Side-chain edits in a minibinder against a phage gp6-like head-tail connector protein

The site on the phage gp6-like head-tail connector protein poses a problem of mixed chemistry. Its largely helical surface sets arginines and a lysine among nonpolar side chains, so a binder must accommodate charges that are costly to remove from water alongside groups that favor burial. The binder examined here is a 94-residue minibinder. All structures and effects are computed rather than measured, with each effect resting on a model's assessment of the predicted interface.

Target sequence: MSEDLSSKLLGPIKLHLRVTWESQDSEIKEYIEEGIAYIDGICGESDYSVSGLPRILLKAYCRRAWSGNTSMFEEDYRRQLLRLQHENGVRRLRRKRNE

Starting binder sequence: STKGHIEYLKKQKKELKKLAKKVKETGELSEEEIDKIEQILYIVEEASPEPKIREYLKENADTFIKNLKKIKKNSKDEEAKNASEMTIELIEKL

The two are predicted to dock like this:
């Protein structure tokens, strides 16, 4: 699933980066995997296979990795990362209430 | 580039009006149409410190915000709603 996920996300990410060639697909897939691990480490596990805030944040991470510097990603997207973290937490609490 | 970003923003100002109307009628946007909104977000996030881009965005803020609010309100797609909201917030801070 996780390996297949980065392959599924490659197209959308390349569209966002305006990359039309295939020679750097492996590099971009590495950025995708890094971005998911980084964002999930802050926010908890998210579903990147569907439309939503996780995809926006992943695209932002990959754009910065593509430009060669991710060091300001967390600070620049702190509000959105906190929002995702909160949404993930609320979803877990709602699931517990419904059990 | 700066000139390329401004030309893109001019084109997307007109396109956002069309997208806002489409979303009000159908609730639907294609992946390519959602990407157009996300590219606006990218330009505002990373290029708005450039004086010419900042000036253009400030001068046209009401038009962008009005149409992004319509997209945020009417889209069924959470990525489009979030990108629109984020873009509105950034433009309002200029």
């Amino acid at each position: 699933m996780s390996e297949d996920l980065s392959s599924k996300l490659l197209g959308p990410i390349k569209l966002h980066l305006r990359v039309t060639w295939e020679s750097q697909d492996s590099e971009i897939k590495e950025y995708i995997e890094e971005g998911i691990a980084y964002i999930d480490g802050i926010c908890g596990e998210s579903d990147y296979s569907v439309s939503g805030l996780p995809r926006i944040l992943l695209k932002a991470y990959c754009r910065r990795a593509w430009s060669g510097n991710t060091s300001m990603f967390e600070e620049d997207y702190r509000r959105q990362l906190l929002r995702l973290q909160h949404e993930n937490g609320v979803r877990r609490l709602r699931r517990k209430r419904n059990e | 580039s700066t000139k390329g970003h401004i030309e893109y923003l001019k084109k997307q100002k007109k396109e956002l009006k069309k997208l806002a109307k489409k979303v009000k009628e159908t609730g639907e946007l294609s992946e390519e149409e959602i990407d157009k909104i996300e590219q606006i977000l990218y330009i505002v996030e990373e290029a708005s410190p450039e004086p010419k881009i900042r000036e253009y965005l400030k001068e046209n803020a009401d038009t962008f915000i009005k149409n992004l609010k319509k997209i945020k309100k009417n889209s069924k797609d959470e990525e489009a709603k979030n990108a629109s909201e984020m873009t509105i917030e950034l433009i309002e801070k200029l």

Each candidate is made from the running best, initially the starting design, and compared with it. The first carries E78I in binder helix 4, where the glutamate only grazes target S51 and G52. It ranks worse, and the binder can no longer be placed reliably. Such light contacts explain little, although losing a negative charge near a basic surface may matter.

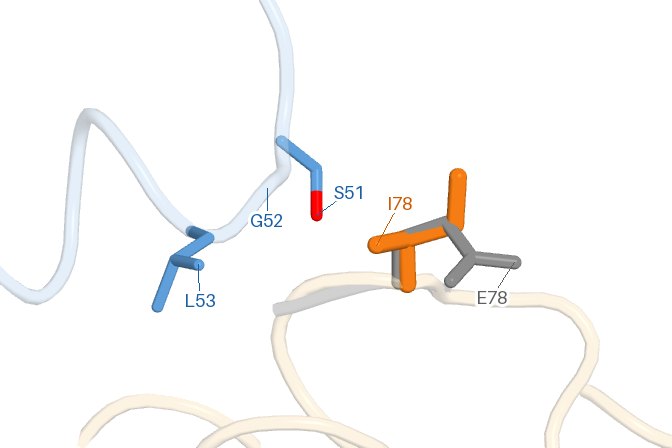
E78I laid onto the earlier design's pose, with the old side chain gray, the new one orange and target S51, G52 and L53 blue. These views use one predicted model apiece and draw its polar contacts as dashes; only those that persist from model to model count as bonds in the text.

E31D shortens a helix 2 glutamate that brushes target P12. The edit is predicted to be harmless, but brings no gain and is not kept. The aspartate lightly touches target L15, suggesting that either acid fits here.

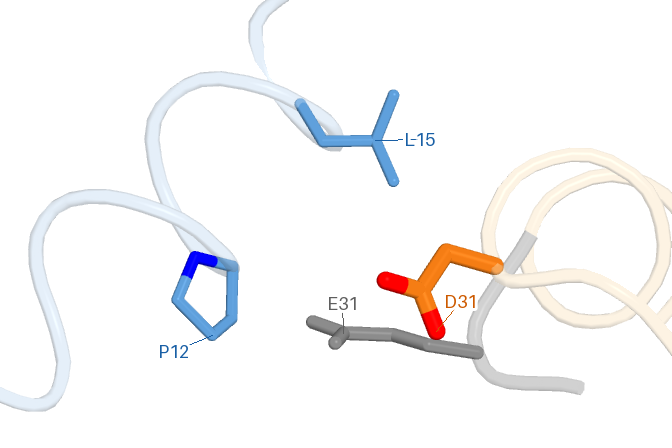
E31D beside target P12 and L15.

A83E replaces a helix 4 alanine in faint contact with target I56. Predicted affinity is lower. No dependable pose emerges, perhaps because a larger, charged group fits poorly against the isoleucine.

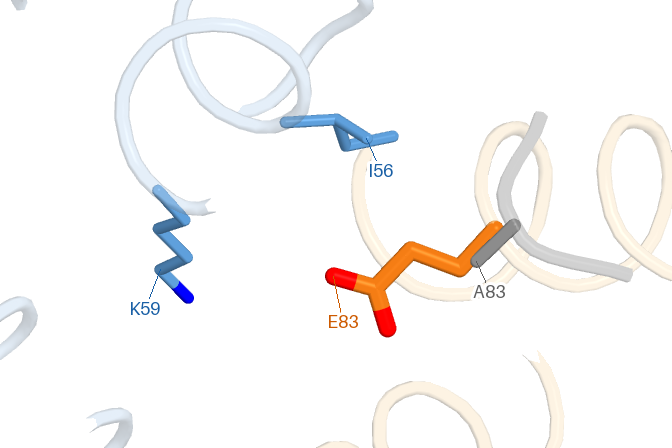
A83E with target I56 and K59.

In helix 2, D35F puts an aromatic ring in place of an aspartate that forms a salt bridge with target R18. The edit is predicted to be harmful. The binding mode becomes uncertain, plausibly because phenylalanine cannot supply the charge pairing.

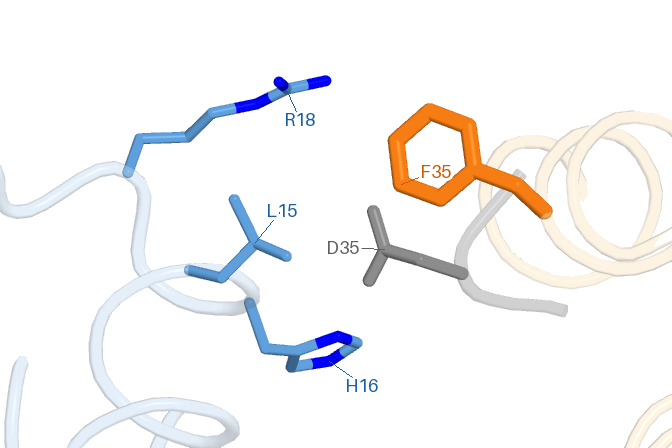
D35F near target L15, H16 and R18.

Y42E exchanges the helix 2 tyrosine lying against target R63 for an acid. This is expected to reduce affinity, and the complex is left poorly defined. Although glutamate could in principle pair with arginine, the broad face of the ring seems more useful here.

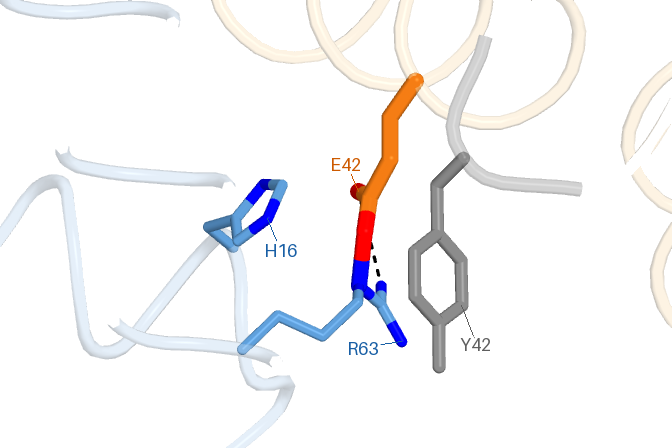
Y42E with target H16 and R63.

D35K reverses the charge of the binder aspartate paired with target R18. The candidate ranks worse and has no settled placement. Repulsion may contribute, but the shared result with phenylalanine points to loss of the salt bridge.

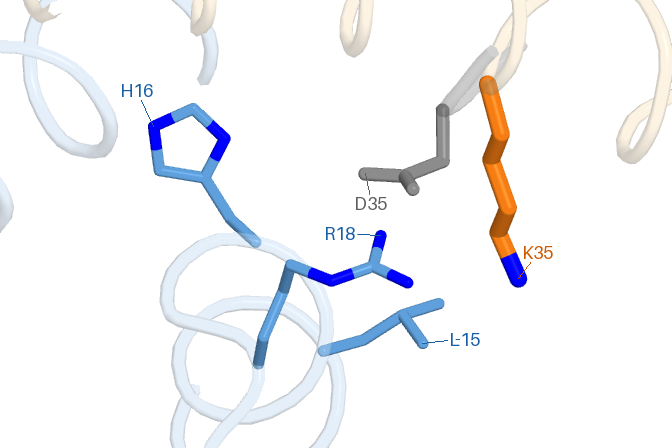
D35K near target L15, H16 and R18.

A83T gives the binder alanine next to target I56 a small, neutral, branched replacement. It is predicted to be harmful, with no convincing docked arrangement. Since threonine and glutamate both fare poorly, size is a likelier cause than charge alone.

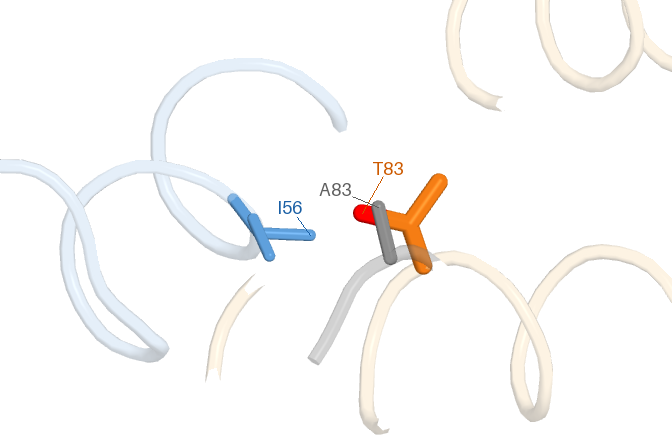
A83T beside target I56.

Q39M removes a helix 2 amide that hydrogen bonds to both the backbone and the side chain of target H16. Predicted affinity is lower, and the binder's position is in doubt. Methionine has similar reach but cannot reproduce those bonds, which probably help align the helix.

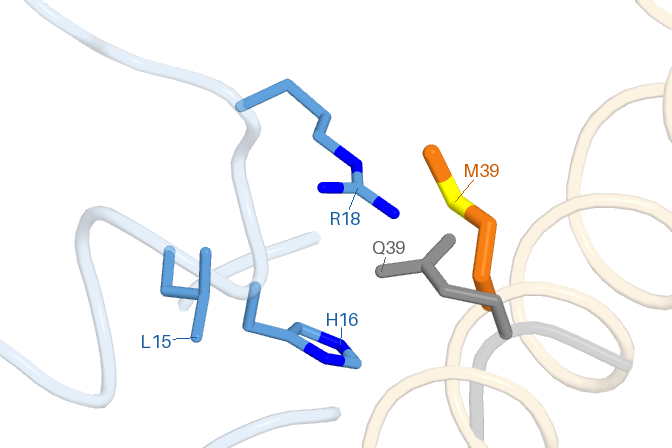
Q39M with target L15, H16 and R18.

E45Q converts the helix 2 glutamate resting against target Y77 into its amide. This candidate ranks better and becomes the running best. Binder Q45 retains the tyrosine contact and adds a hydrogen bond to the backbone of target D76. The likely advantage is that an amide can donate to a backbone carbonyl, whereas a carboxylate cannot.

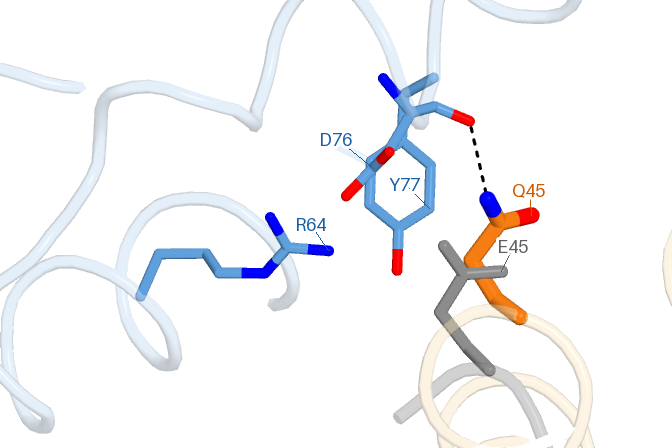
E45Q with target R64, D76 and Y77.

With E45Q in place, M86S substitutes a small polar residue for the helix 4 methionine that sits against target I56 and Q80. Predicted affinity is far lower. No reliable pose remains, presumably because serine leaves this partly nonpolar patch uncovered.

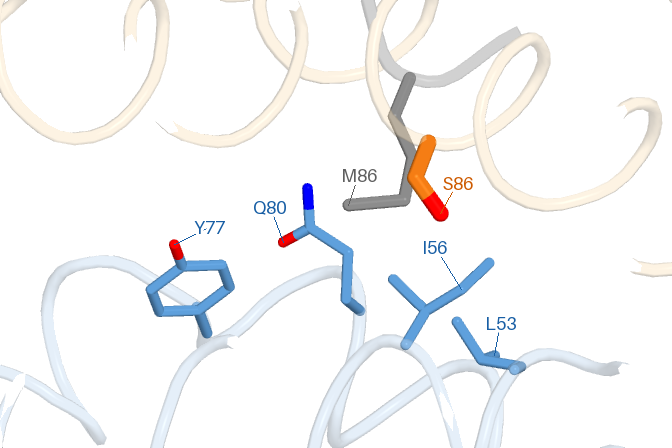
M86S facing target L53, I56, Y77 and Q80.

E38R reverses the charge of a helix 2 glutamate that lies along target K59 and forms a salt bridge with it. The candidate ranks far worse and cannot be docked with confidence. Replacing an attractive pair with neighboring positive charges is the probable cause.

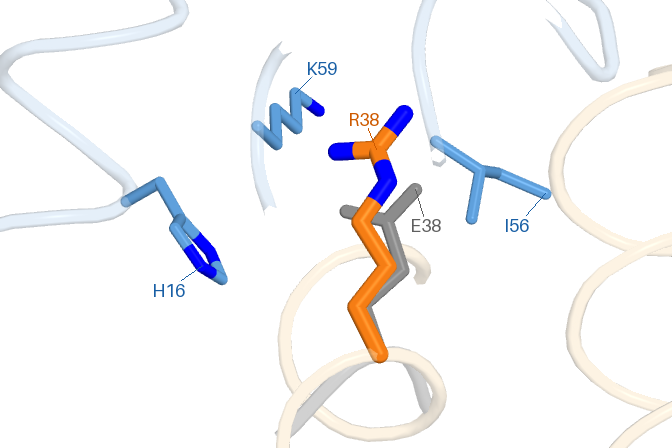
E38R laid onto the earlier design's pose, with target H16, I56 and K59.

E79Y alters a helix 4 glutamate that nestles against target S51, R55 and I56, pairs with target K59, and hydrogen bonds to that serine through its backbone. The edit is expected to reduce affinity greatly. The modelled arrangement becomes unreliable, perhaps because tyrosine both removes the charge and crowds a close fit.

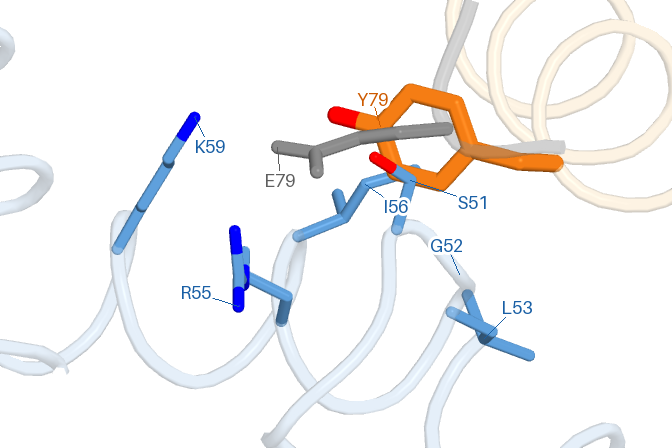
E79Y among target S51, G52, L53, R55, I56 and K59.

M86F introduces a ring where the binder methionine meets target I56 and Q80. The edit is predicted to be helpful and joins E45Q in the running best. The phenylalanine contacts target L53, Q80 and R83, while binder E46 stops packing against target R64. Taken with the serine result, this suggests that the patch rewards a large hydrophobic side chain, which can also cover the aliphatic parts of glutamine and arginine.

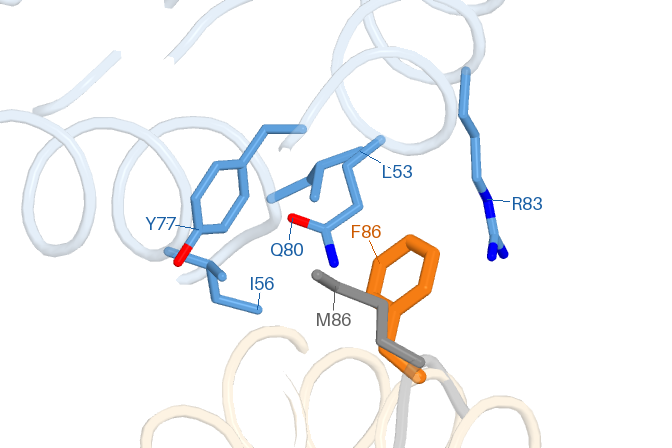
M86F facing target L53, I56, Y77, Q80 and R83.

E92K reverses a helix 4 charge that has no persistent contact with the target. Predicted affinity is essentially unchanged, and the edit is not carried forward. The lysine also finds no partner, so this position probably lies outside the interface.

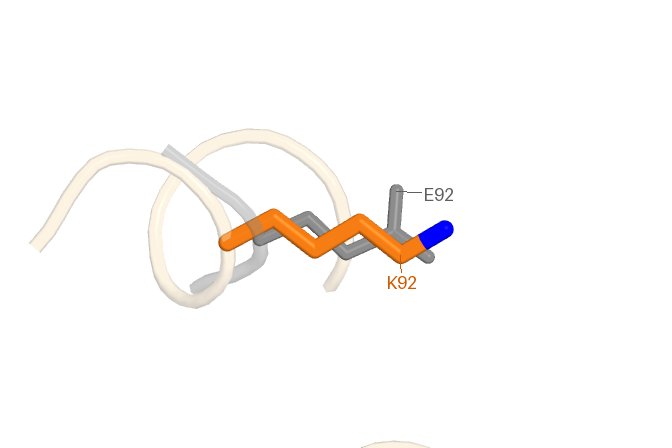
E92K, with no target residue near enough to draw.

A47K places a long, basic side chain at a helix 2 alanine that makes no lasting target contact. The candidate ranks far better and becomes the running best. The lysine does not engage the target either, but neighboring binder E46 regains a salt bridge with target R63 that was present in the starting design. An indirect effect on local geometry is possible, though the contacts do not fully explain so large a gain.

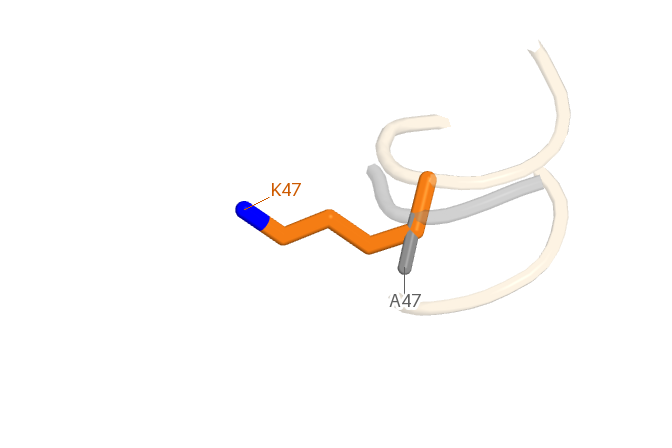
A47K, with no target residue within drawing range.

A83I enlarges the binder alanine that skims target I56 into a branched hydrophobic residue. The edit is predicted to be very harmful. The two isoleucines do pack together, but binder E38 shifts its packing from target K59 to H16. Binder E46 loses its salt bridge to target R63, and binder E78 its backbone hydrogen bond to target S51. As the other replacements here suggested, added bulk may push the binder out of position.

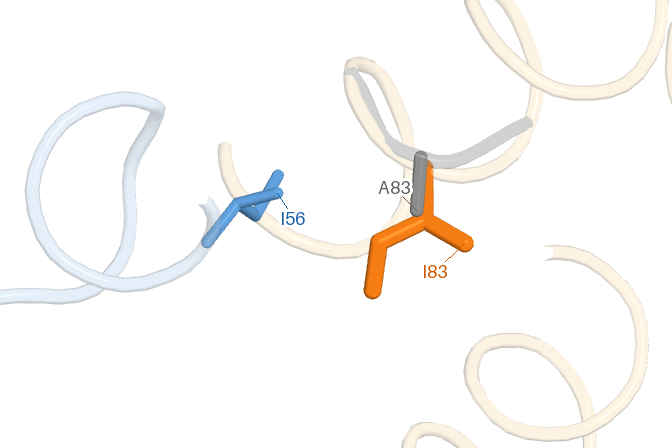
A83I beside target I56.

Y8R changes a helix 1 tyrosine in marginal contact with target R18. Predicted affinity is much lower. The new arginine has no steady partner on the target, and binder E31 loses its packing against target P12. Binder Y42 gains contacts with target H16 and A60 and a hydrogen bond to the backbone of target I56. These changes suggest a less favorable seating, perhaps caused by charge repulsion or by altered packing within the binder.

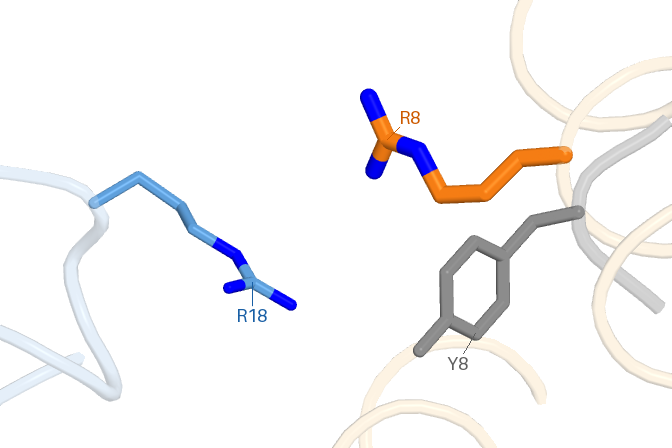
Y8R near target R18.

The best design overall is E45Q+A47K+M86F, which ranks far better than the start and has a confidently predicted interface.

Final binder sequence: STKGHIEYLKKQKKELKKLAKKVKETGELSEEEIDKIEQILYIVQEKSPEPKIREYLKENADTFIKNLKKIKKNSKDEEAKNASEFTIELIEKL

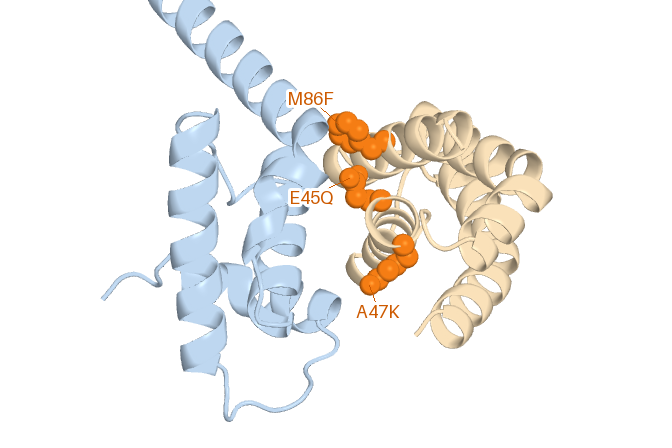
The whole final complex, with the target pale blue, the binder pale orange and side chains that differ from the start as orange spheres.

The predictions favor a binder whose helices 2 and 4 meet the target's positive charges with acids: binder D35 against target R18, and binder E38 and E79 against target K59. Binder E46 also pairs with target R63 and R64, and binder E85 and E89 with target R83, although no edit tests these positions directly. Amides are preferred at binder positions 39 and 45, where they hydrogen bond to target H16 and the backbone of target D76, respectively. Aromatic rings suit binder position 42, against target R63, and position 86, against target L53, Q80 and R83. At the binder's periphery, the predictions favor lysine at 47 and retention of Y8 and E78, for less clear reasons. They argue against placing positive charge directly opposite the target's basic residues, trading the paired acids for aromatics, making binder position 86 small and polar, or enlarging the alanine at binder position 83.